User: Which surface of large ribosomal subunit protein bL21, from a Chloroflexota bacterium, does this antibody Fv cover?

Target: MGYAVFATGGKQYRVSPGDVIEVDRLDAEASGSMTFADVLLVSDEDGVHVGQPTVDGASVEASVLEHVRGRKIRIFTYRASKRRRRRMGHRQELTRVRIDSISAQPA

Starting design: VH: EVQLVESGGGLVQPGGSLRLSCAASGFDVGEYNMNWVRQAPGKGLEWVANISKGKSILYYVDSVRGRFTISRDNAKNSLYLQMNSLRAEDTAVYYCARSAEDDDDDDNNAFDYWGQGTLVTVSS VL: DIQMTQSPSTLSASVGDRVTITCRASQSINDNLAWYQQKPRKAPKLLIYKADNLESGVPSRFSGSGSGTEFTLTISSLQPDDFATYYCQQTKIITYTFGGGTKVEIK

Model: It covers the strand from Ser33 to Phe36 and the flanking loops, which carry the acidic Asp27, Glu29 and Asp38. CDR-H2 forms backbone hydrogen bonds with Thr35 and Ala37, and CDR-L3 forms one with Asp27. All structures and outcomes here are computed, not measured.

H: and L: mark the binder's heavy and light chains, each numbered sequentially; target residues have no prefix.

User: Say we mutate H:alanine 110 to serine, at a CDR-H3 position with no stable target contact. Gain, loss or no real change?

Model: No real change in predicted binding. Serine does not engage the target either, and alanine stays.

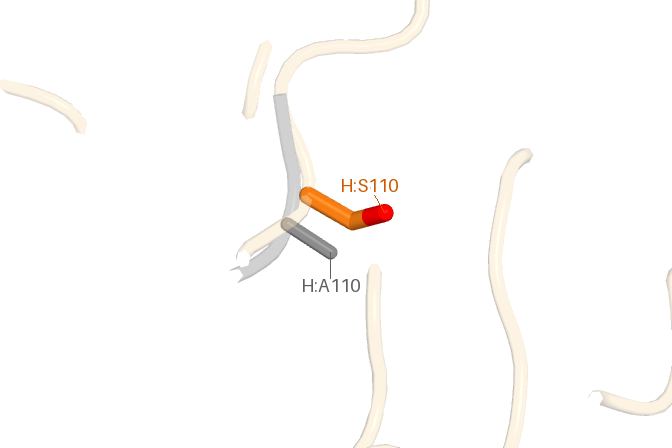
H:alanine 110 to serine, with no target residue near enough to draw; close-ups show old side chains gray, new ones orange and target residues blue. Throughout, dashed lines are the polar contacts of just the one model drawn; only those that persist from model to model count as bonds in the text.

User: Does H:lysine 55 to glycine with H:aspartate 103 to arginine gain predicted affinity? The lysine grazes Ala7, Thr8, Gly9 and Asp38; the aspartate has no lasting contact.

Model: Yes, predicted affinity improves greatly, making this the best design so far. H:Gly55 brushes Ala37 and Asp38, H:Arg103 finds no partner, and H:Ser56 now hydrogen-bonds to Thr8 and rests against it. Removing the long lysine may let CDR-H2 settle closer, while arginine makes the binder less negative near an acidic surface. Neither effect is isolated.

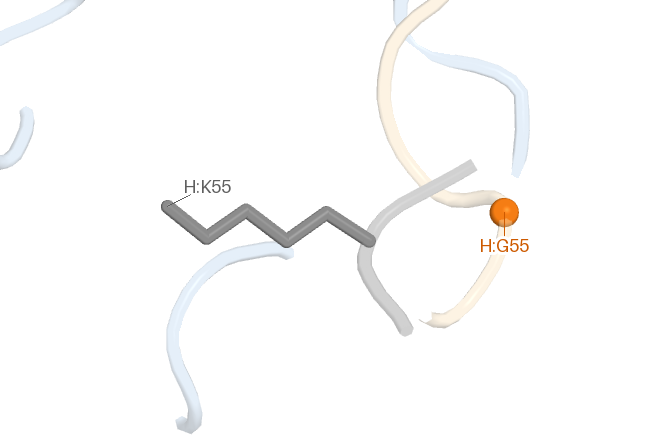
H:lysine 55 to glycine, with the old binder overlaid on the new pose and no target residue within drawing range.

User: Does H:leucine 58 to tryptophan with H:tyrosine 59 to leucine outperform that design? The leucine lies against Thr35 and Ala37, bonding to Thr35 through its backbone; the tyrosine touches Met34.

Model: No, it is predicted to underperform badly, with no reliable placement on the target. Tryptophan may crowd the strand, or position 59 may need its ring.

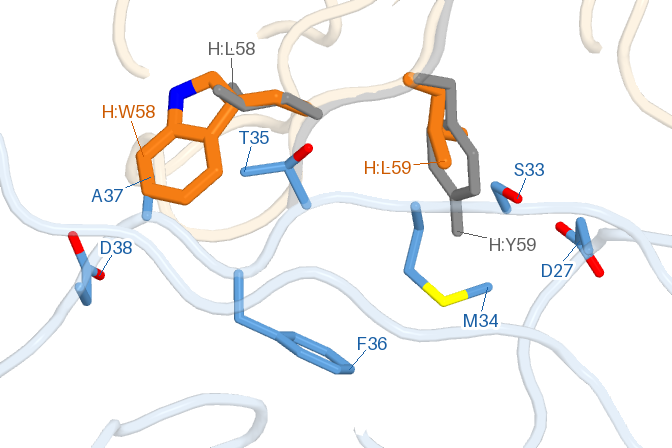
H:leucine 58 to tryptophan and H:tyrosine 59 to leucine, overlaid on the earlier pose beside Asp27 and Ser33 through Asp38.

User: Would H:isoleucine 57 to tryptophan with H:tyrosine 59 to leucine be expected to mature affinity? Both old residues touch Met34, and the isoleucine also meets Phe36.

Model: No, predicted affinity erodes sharply, and the binding geometry is uncertain. The hydrophobic patch may lack room for tryptophan, though the mutation at 59 could also be responsible.

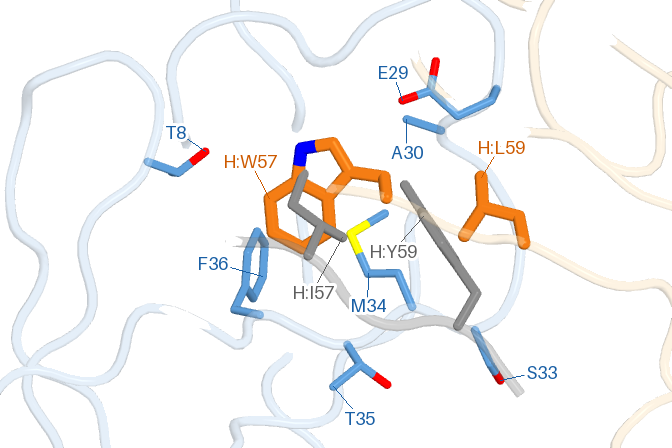
H:isoleucine 57 to tryptophan and H:tyrosine 59 to leucine, near Thr8, Met34 and Phe36.

User: Is weaker binding predicted for H:glycine 55 to valine with H:tyrosine 59 to leucine? The glycine skims Ala37 and Asp38, and the tyrosine sits on Met34.

Model: Yes, much weaker binding is predicted, without a dependable pose. Valine may restrict the loop, but all three variants with H:Leu59 fare poorly, casting suspicion on that mutation without isolating it.

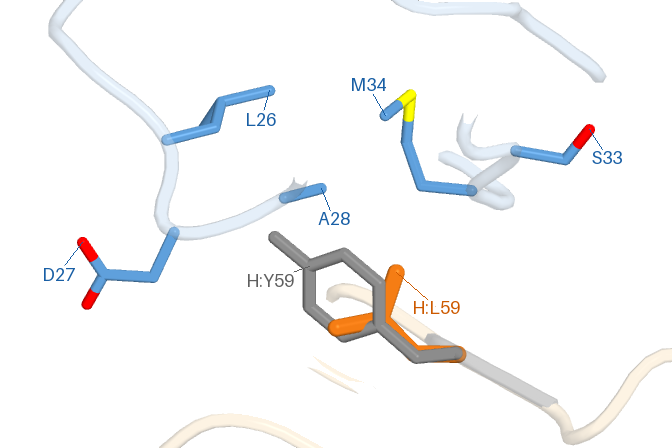
H:tyrosine 59 to leucine, overlaid on the earlier pose near Leu26, Ser33 and Met34.

User: Does modelled binding rise after H:aspartate 107 to proline? This CDR-H3 aspartate sits close to Asp27.

Model: Yes, predicted binding rises, and the mutation is kept. Proline makes no persistent contact, so the likely benefit is relief of repulsion between two negative charges.

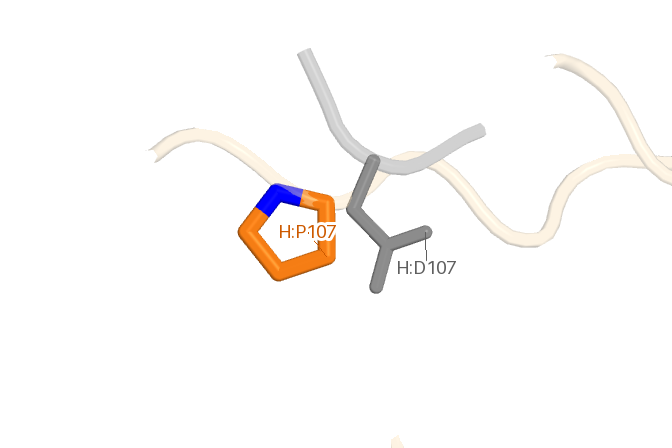
H:aspartate 107 to proline, with no target residue close enough to show.

User: Say we combine L:isoleucine 93 to valine with L:isoleucine 94 to leucine. The first touches Asp27 and Glu29; the second touches Asp27 and bonds to its backbone. Gain, loss or neither?

Model: No real change is predicted, so both isoleucines stay. L:Val93 meets Ala28 and Glu29, while L:Leu94 preserves the Asp27 contacts. Similar aliphatic side chains seem interchangeable in this pose.

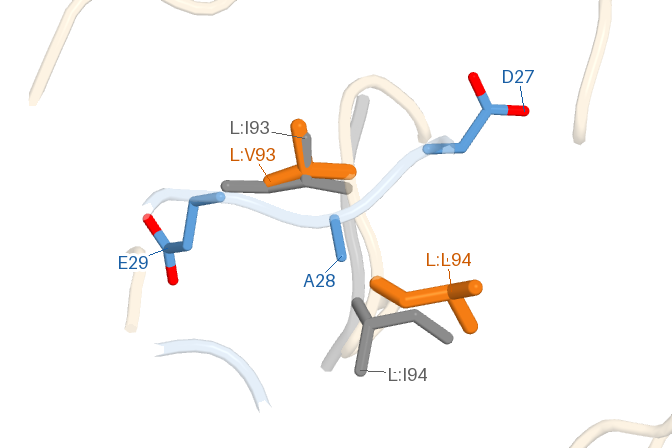
L:isoleucine 93 to valine and L:isoleucine 94 to leucine, beside Asp27, Ala28 and Glu29.

User: Is H:serine 56 to tyrosine a predicted gain-of-affinity mutation? The serine nestles against Thr8 and Asp38, with a hydrogen bond to Thr8 and a backbone bond to Ala37.

Model: No, it greatly reduces predicted affinity, leaving no trustworthy pose. A bulky ring probably cannot fit where serine's small hydroxyl does.

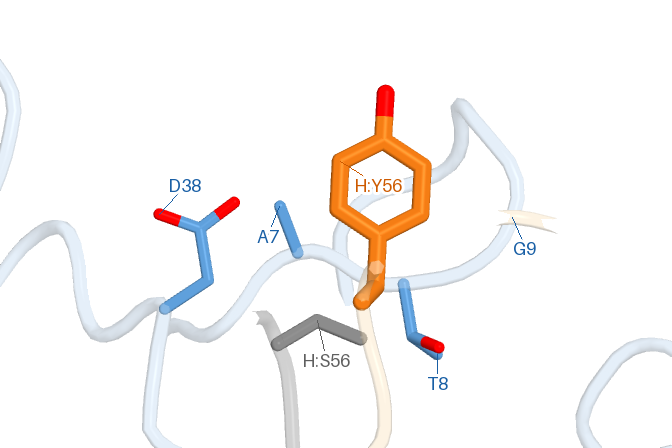
H:serine 56 to tyrosine, beside Ala7, Thr8, Gly9 and Asp38.

User: Does H:isoleucine 57 to valine with H:aspartate 105 to alanine outperform the best design so far? The isoleucine contacts Met34 and Phe36; the aspartate has no regular partner.

Model: Yes, it is predicted to bind better, and both mutations carry forward. Valine keeps both contacts, alanine makes none, and the pose shifts. H:Tyr59 reaches Ala30, while H:Arg65 bonds to the Ser33 backbone and forms a salt bridge with Glu61. L:Ile93 leaves Asp27, and L:Asp1 loses both its hydrogen bond and its like-charge encounter with Glu29. A smaller side chain against the strand, less negative charge, or both may help.

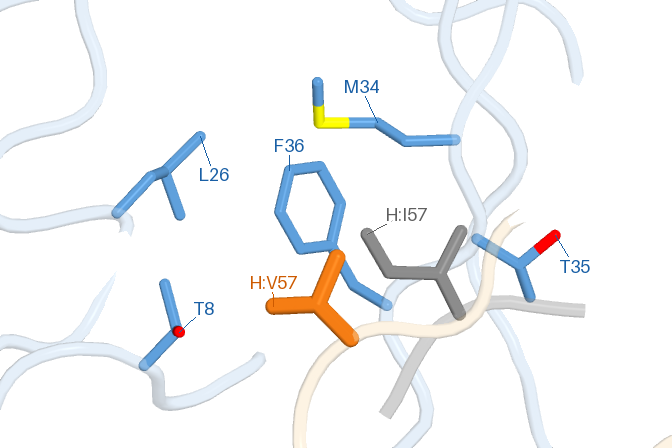
H:isoleucine 57 to valine, near Leu26, Met34 and Phe36.

User: Would H:serine 56 to asparagine, H:aspartate 104 to tyrosine and L:lysine 50 to tyrosine together be expected to mature affinity? Only the serine consistently touches the target, at Thr8, Ala37 and Asp38.

Model: No, computed affinity drops steeply, and no convincing pose emerges. Asparagine may fit poorly beside Thr8, although either tyrosine could contribute.

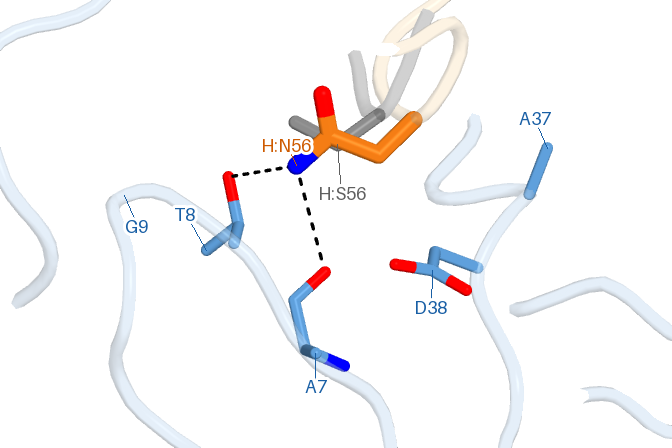
H:serine 56 to asparagine, near Thr8, Ala37 and Asp38.

User: Would weaker binding be predicted for H:glycine 54 to arginine with H:serine 56 to threonine? The glycine just reaches Asp38, and the serine has those same three partners.

Model: Yes, far weaker binding is predicted. H:Arg54 only grazes Asp27. H:Thr56 retains the Ala37 bond and Asp38 contact but loses Thr8. Its extra methyl group, or the loss of glycine's flexibility, may displace the loop.

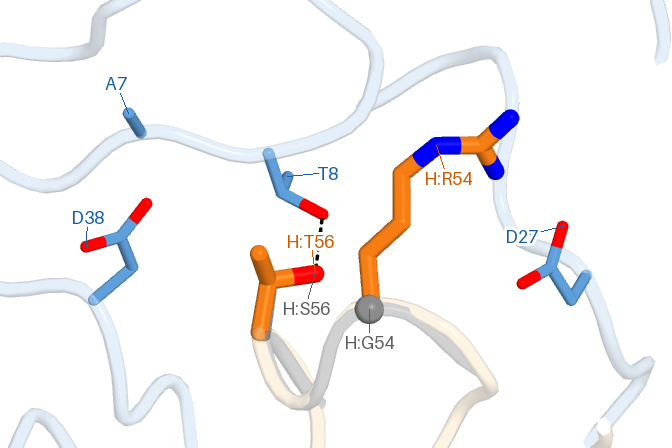
H:glycine 54 to arginine and H:serine 56 to threonine, with Ala7, Thr8, Asp27 and Asp38.

User: Does computed binding rise after L:asparagine 32 to leucine, L:isoleucine 93 to tyrosine and L:isoleucine 94 to glutamate? The asparagine has no stable contact. L:Ile93 now touches Glu29 and Ala30, while L:Ile94 touches Ala28 and Ala30 and bonds to the Glu29 backbone.

Model: No, predicted binding falls sharply. L:Leu32 stays unengaged, L:Tyr93 keeps only Glu29, and L:Glu94 touches Ala30 and bonds to the Ser31 backbone. New contacts elsewhere, including a hydrogen bond from H:Asn33 to Asp27, do not compensate. Replacing a hydrophobic residue with an acid beside this acidic loop is a plausible cause.

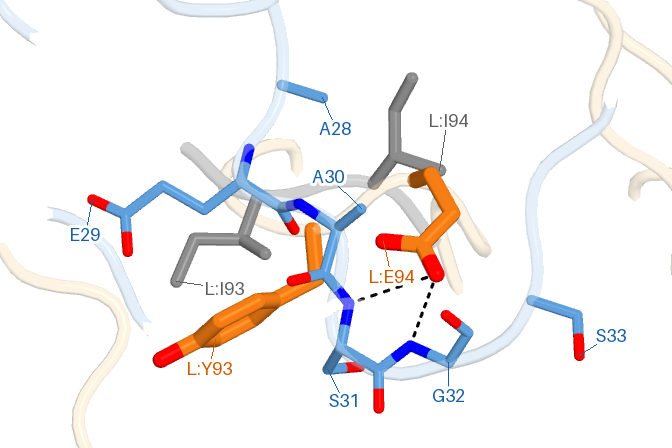
L:isoleucine 93 to tyrosine and L:isoleucine 94 to glutamate, along Ala28 through Ser33.

User: Say we introduce H:tyrosine 59 to phenylalanine, L:aspartate 52 to serine and L:isoleucine 93 to leucine. The tyrosine contacts Ala30 and Met34, the aspartate nothing consistently, and the isoleucine Glu29 and Ala30. Gain, loss or no real change?

Model: A predicted gain, giving a new best design so far. H:Phe59 adds Leu26 to its contacts, as does H:Val57. L:Leu93 keeps only Glu29, and L:Ser52 remains unengaged. Asp27 gains a hydrogen bond from H:Asn33 and a salt bridge from H:Lys53, while H:Arg65 loses its hydrogen bond and salt bridge. Dropping the hydroxyl may suit the hydrophobic patch, but the three mutations share the credit.

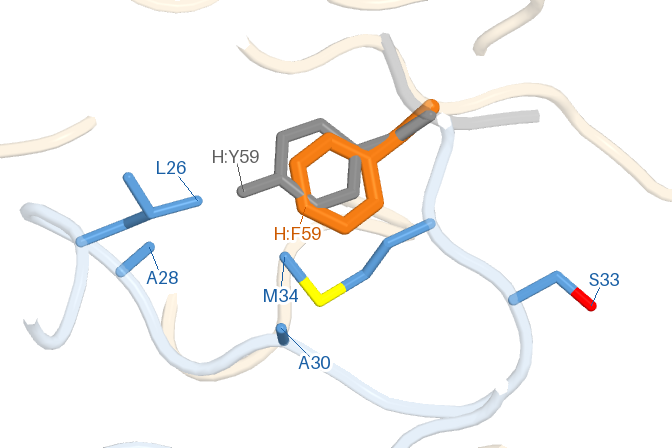
H:tyrosine 59 to phenylalanine, near Leu26, Ala30 and Met34.

User: Does H:serine 56 to arginine with L:isoleucine 94 to valine gain modelled affinity? The serine still meets Thr8, Ala37 and Asp38; the isoleucine spans Leu26, Ala28, Glu29 and Ala30.

Model: No, predicted affinity is much lower, with no credible pose. Arginine is probably too large here despite the nearby Asp38, and valine may cover the loop less well.

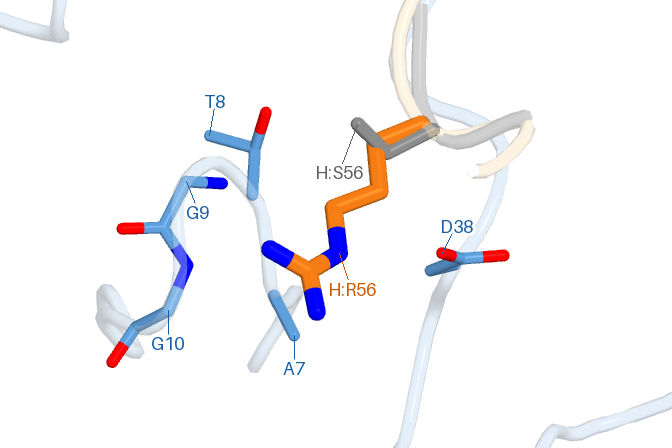
H:serine 56 to arginine, overlaid on the earlier pose near Thr8, Gly9 and Asp38.

User: Does H:leucine 58 to isoleucine outperform the best design so far? The leucine still bonds to the Thr35 backbone and lies against Thr35 and Ala37.

Model: No, it is predicted to underperform by a wide margin. Isoleucine keeps those contacts, and H:Asp102 even loses its unfavorable proximity to Asp27, so the contacts do not explain the result.

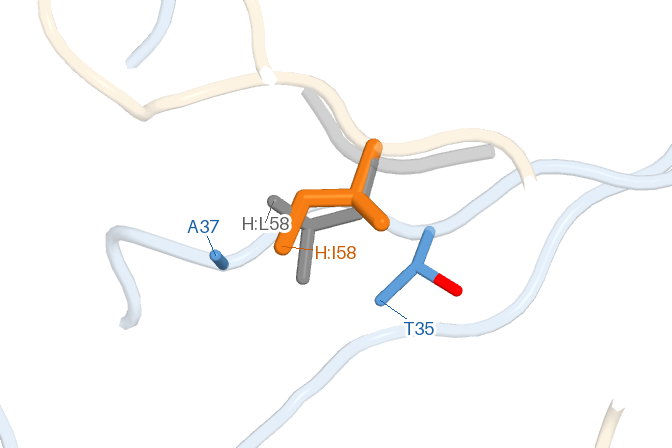
H:leucine 58 to isoleucine, beside Thr35 and Ala37.

User: Would H:valine 57 to leucine with L:isoleucine 94 to valine be expected to mature affinity? H:Val57 touches Leu26, Met34 and Phe36; L:Ile94 covers Leu26 and Ala28 through Ala30.

Model: No, modelled affinity erodes severely. H:Leu57 loses Met34, while L:Val94 loses its packing and moves its backbone bond from Glu29 to Asp27. H:Lys53 and H:Asn109 lose their bonds to Asp27, and H:Phe59 leaves Leu26. Either change in shape may unsettle the shared hydrophobic cluster.

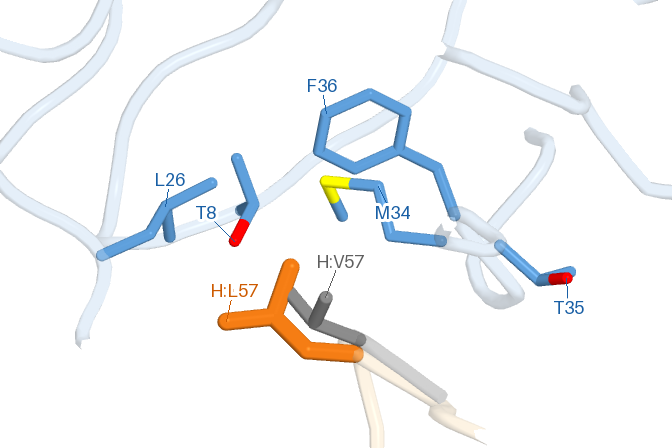
H:valine 57 to leucine, near Leu26, Met34 and Phe36.

User: Is weaker binding predicted for H:leucine 58 to tyrosine with L:isoleucine 94 to leucine? H:Leu58 rests on Thr35 and Ala37, and L:Ile94 on Leu26 and Ala28 through Ala30.

Model: Yes, predicted binding is much weaker, and the pose is unresolved. Tyrosine may crowd the strand. L:Leu94 is tolerated in an earlier variant, but that precedes the pose shift, so it could matter here too.

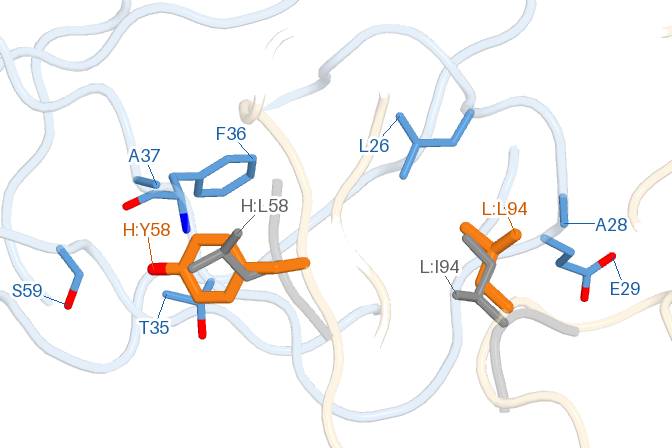
H:leucine 58 to tyrosine and L:isoleucine 94 to leucine, overlaid on the earlier pose near Leu26, Glu29, Thr35 and Ala37.

User: Which design comes out best overall?

Model: The one carrying H:Gly55, H:Val57, H:Phe59, H:Arg103, H:Ala105, H:Pro107, L:Ser52 and L:Leu93. Its predicted binding is far better than the starting design's, and its interface is modelled with confidence.

Final design: VH: EVQLVESGGGLVQPGGSLRLSCAASGFDVGEYNMNWVRQAPGKGLEWVANISKGGSVLFYVDSVRGRFTISRDNAKNSLYLQMNSLRAEDTAVYYCARSAEDRDADPNNAFDYWGQGTLVTVSS VL: DIQMTQSPSTLSASVGDRVTITCRASQSINDNLAWYQQKPRKAPKLLIYKASNLESGVPSRFSGSGSGTEFTLTISSLQPDDFATYYCQQTKLITYTFGGGTKVEIK

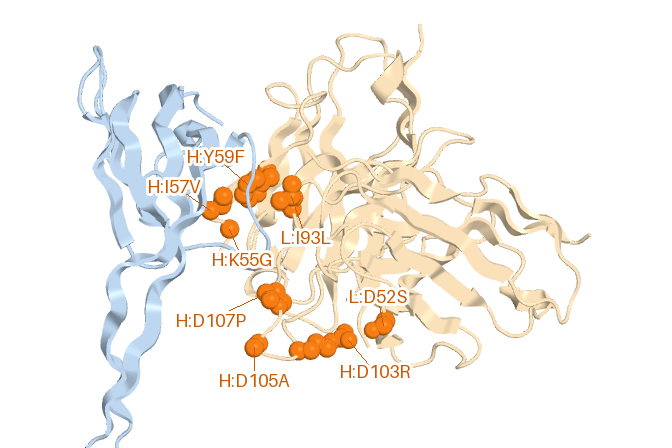
The whole final complex, with the target pale blue, the binder pale orange and the mutated side chains as orange spheres.

User: What does this target want from a binder?

Model: The predictions favor a CDR-H2 that makes backbone bonds to Thr35 and Ala37, with glycine at H:54 and H:55, a small serine at H:56 to reach Thr8, and leucine at H:58, where even isoleucine does poorly. Around Leu26 and Met34, they favor closely fitted hydrophobic side chains: compact H:Val57, aromatic H:Phe59, and L:Ile94, which also bonds to the Glu29 backbone. L:93 accepts several aliphatic residues, while H:Asn33, H:Lys53 and H:Asn109 give Asp27 polar partners.

They disfavor acidic side chains near Asp27 and Glu29, larger residues at H:56, bulky rings at H:57 or H:58, leucine at H:59 and valine at L:94, though much of that evidence comes from combined mutations.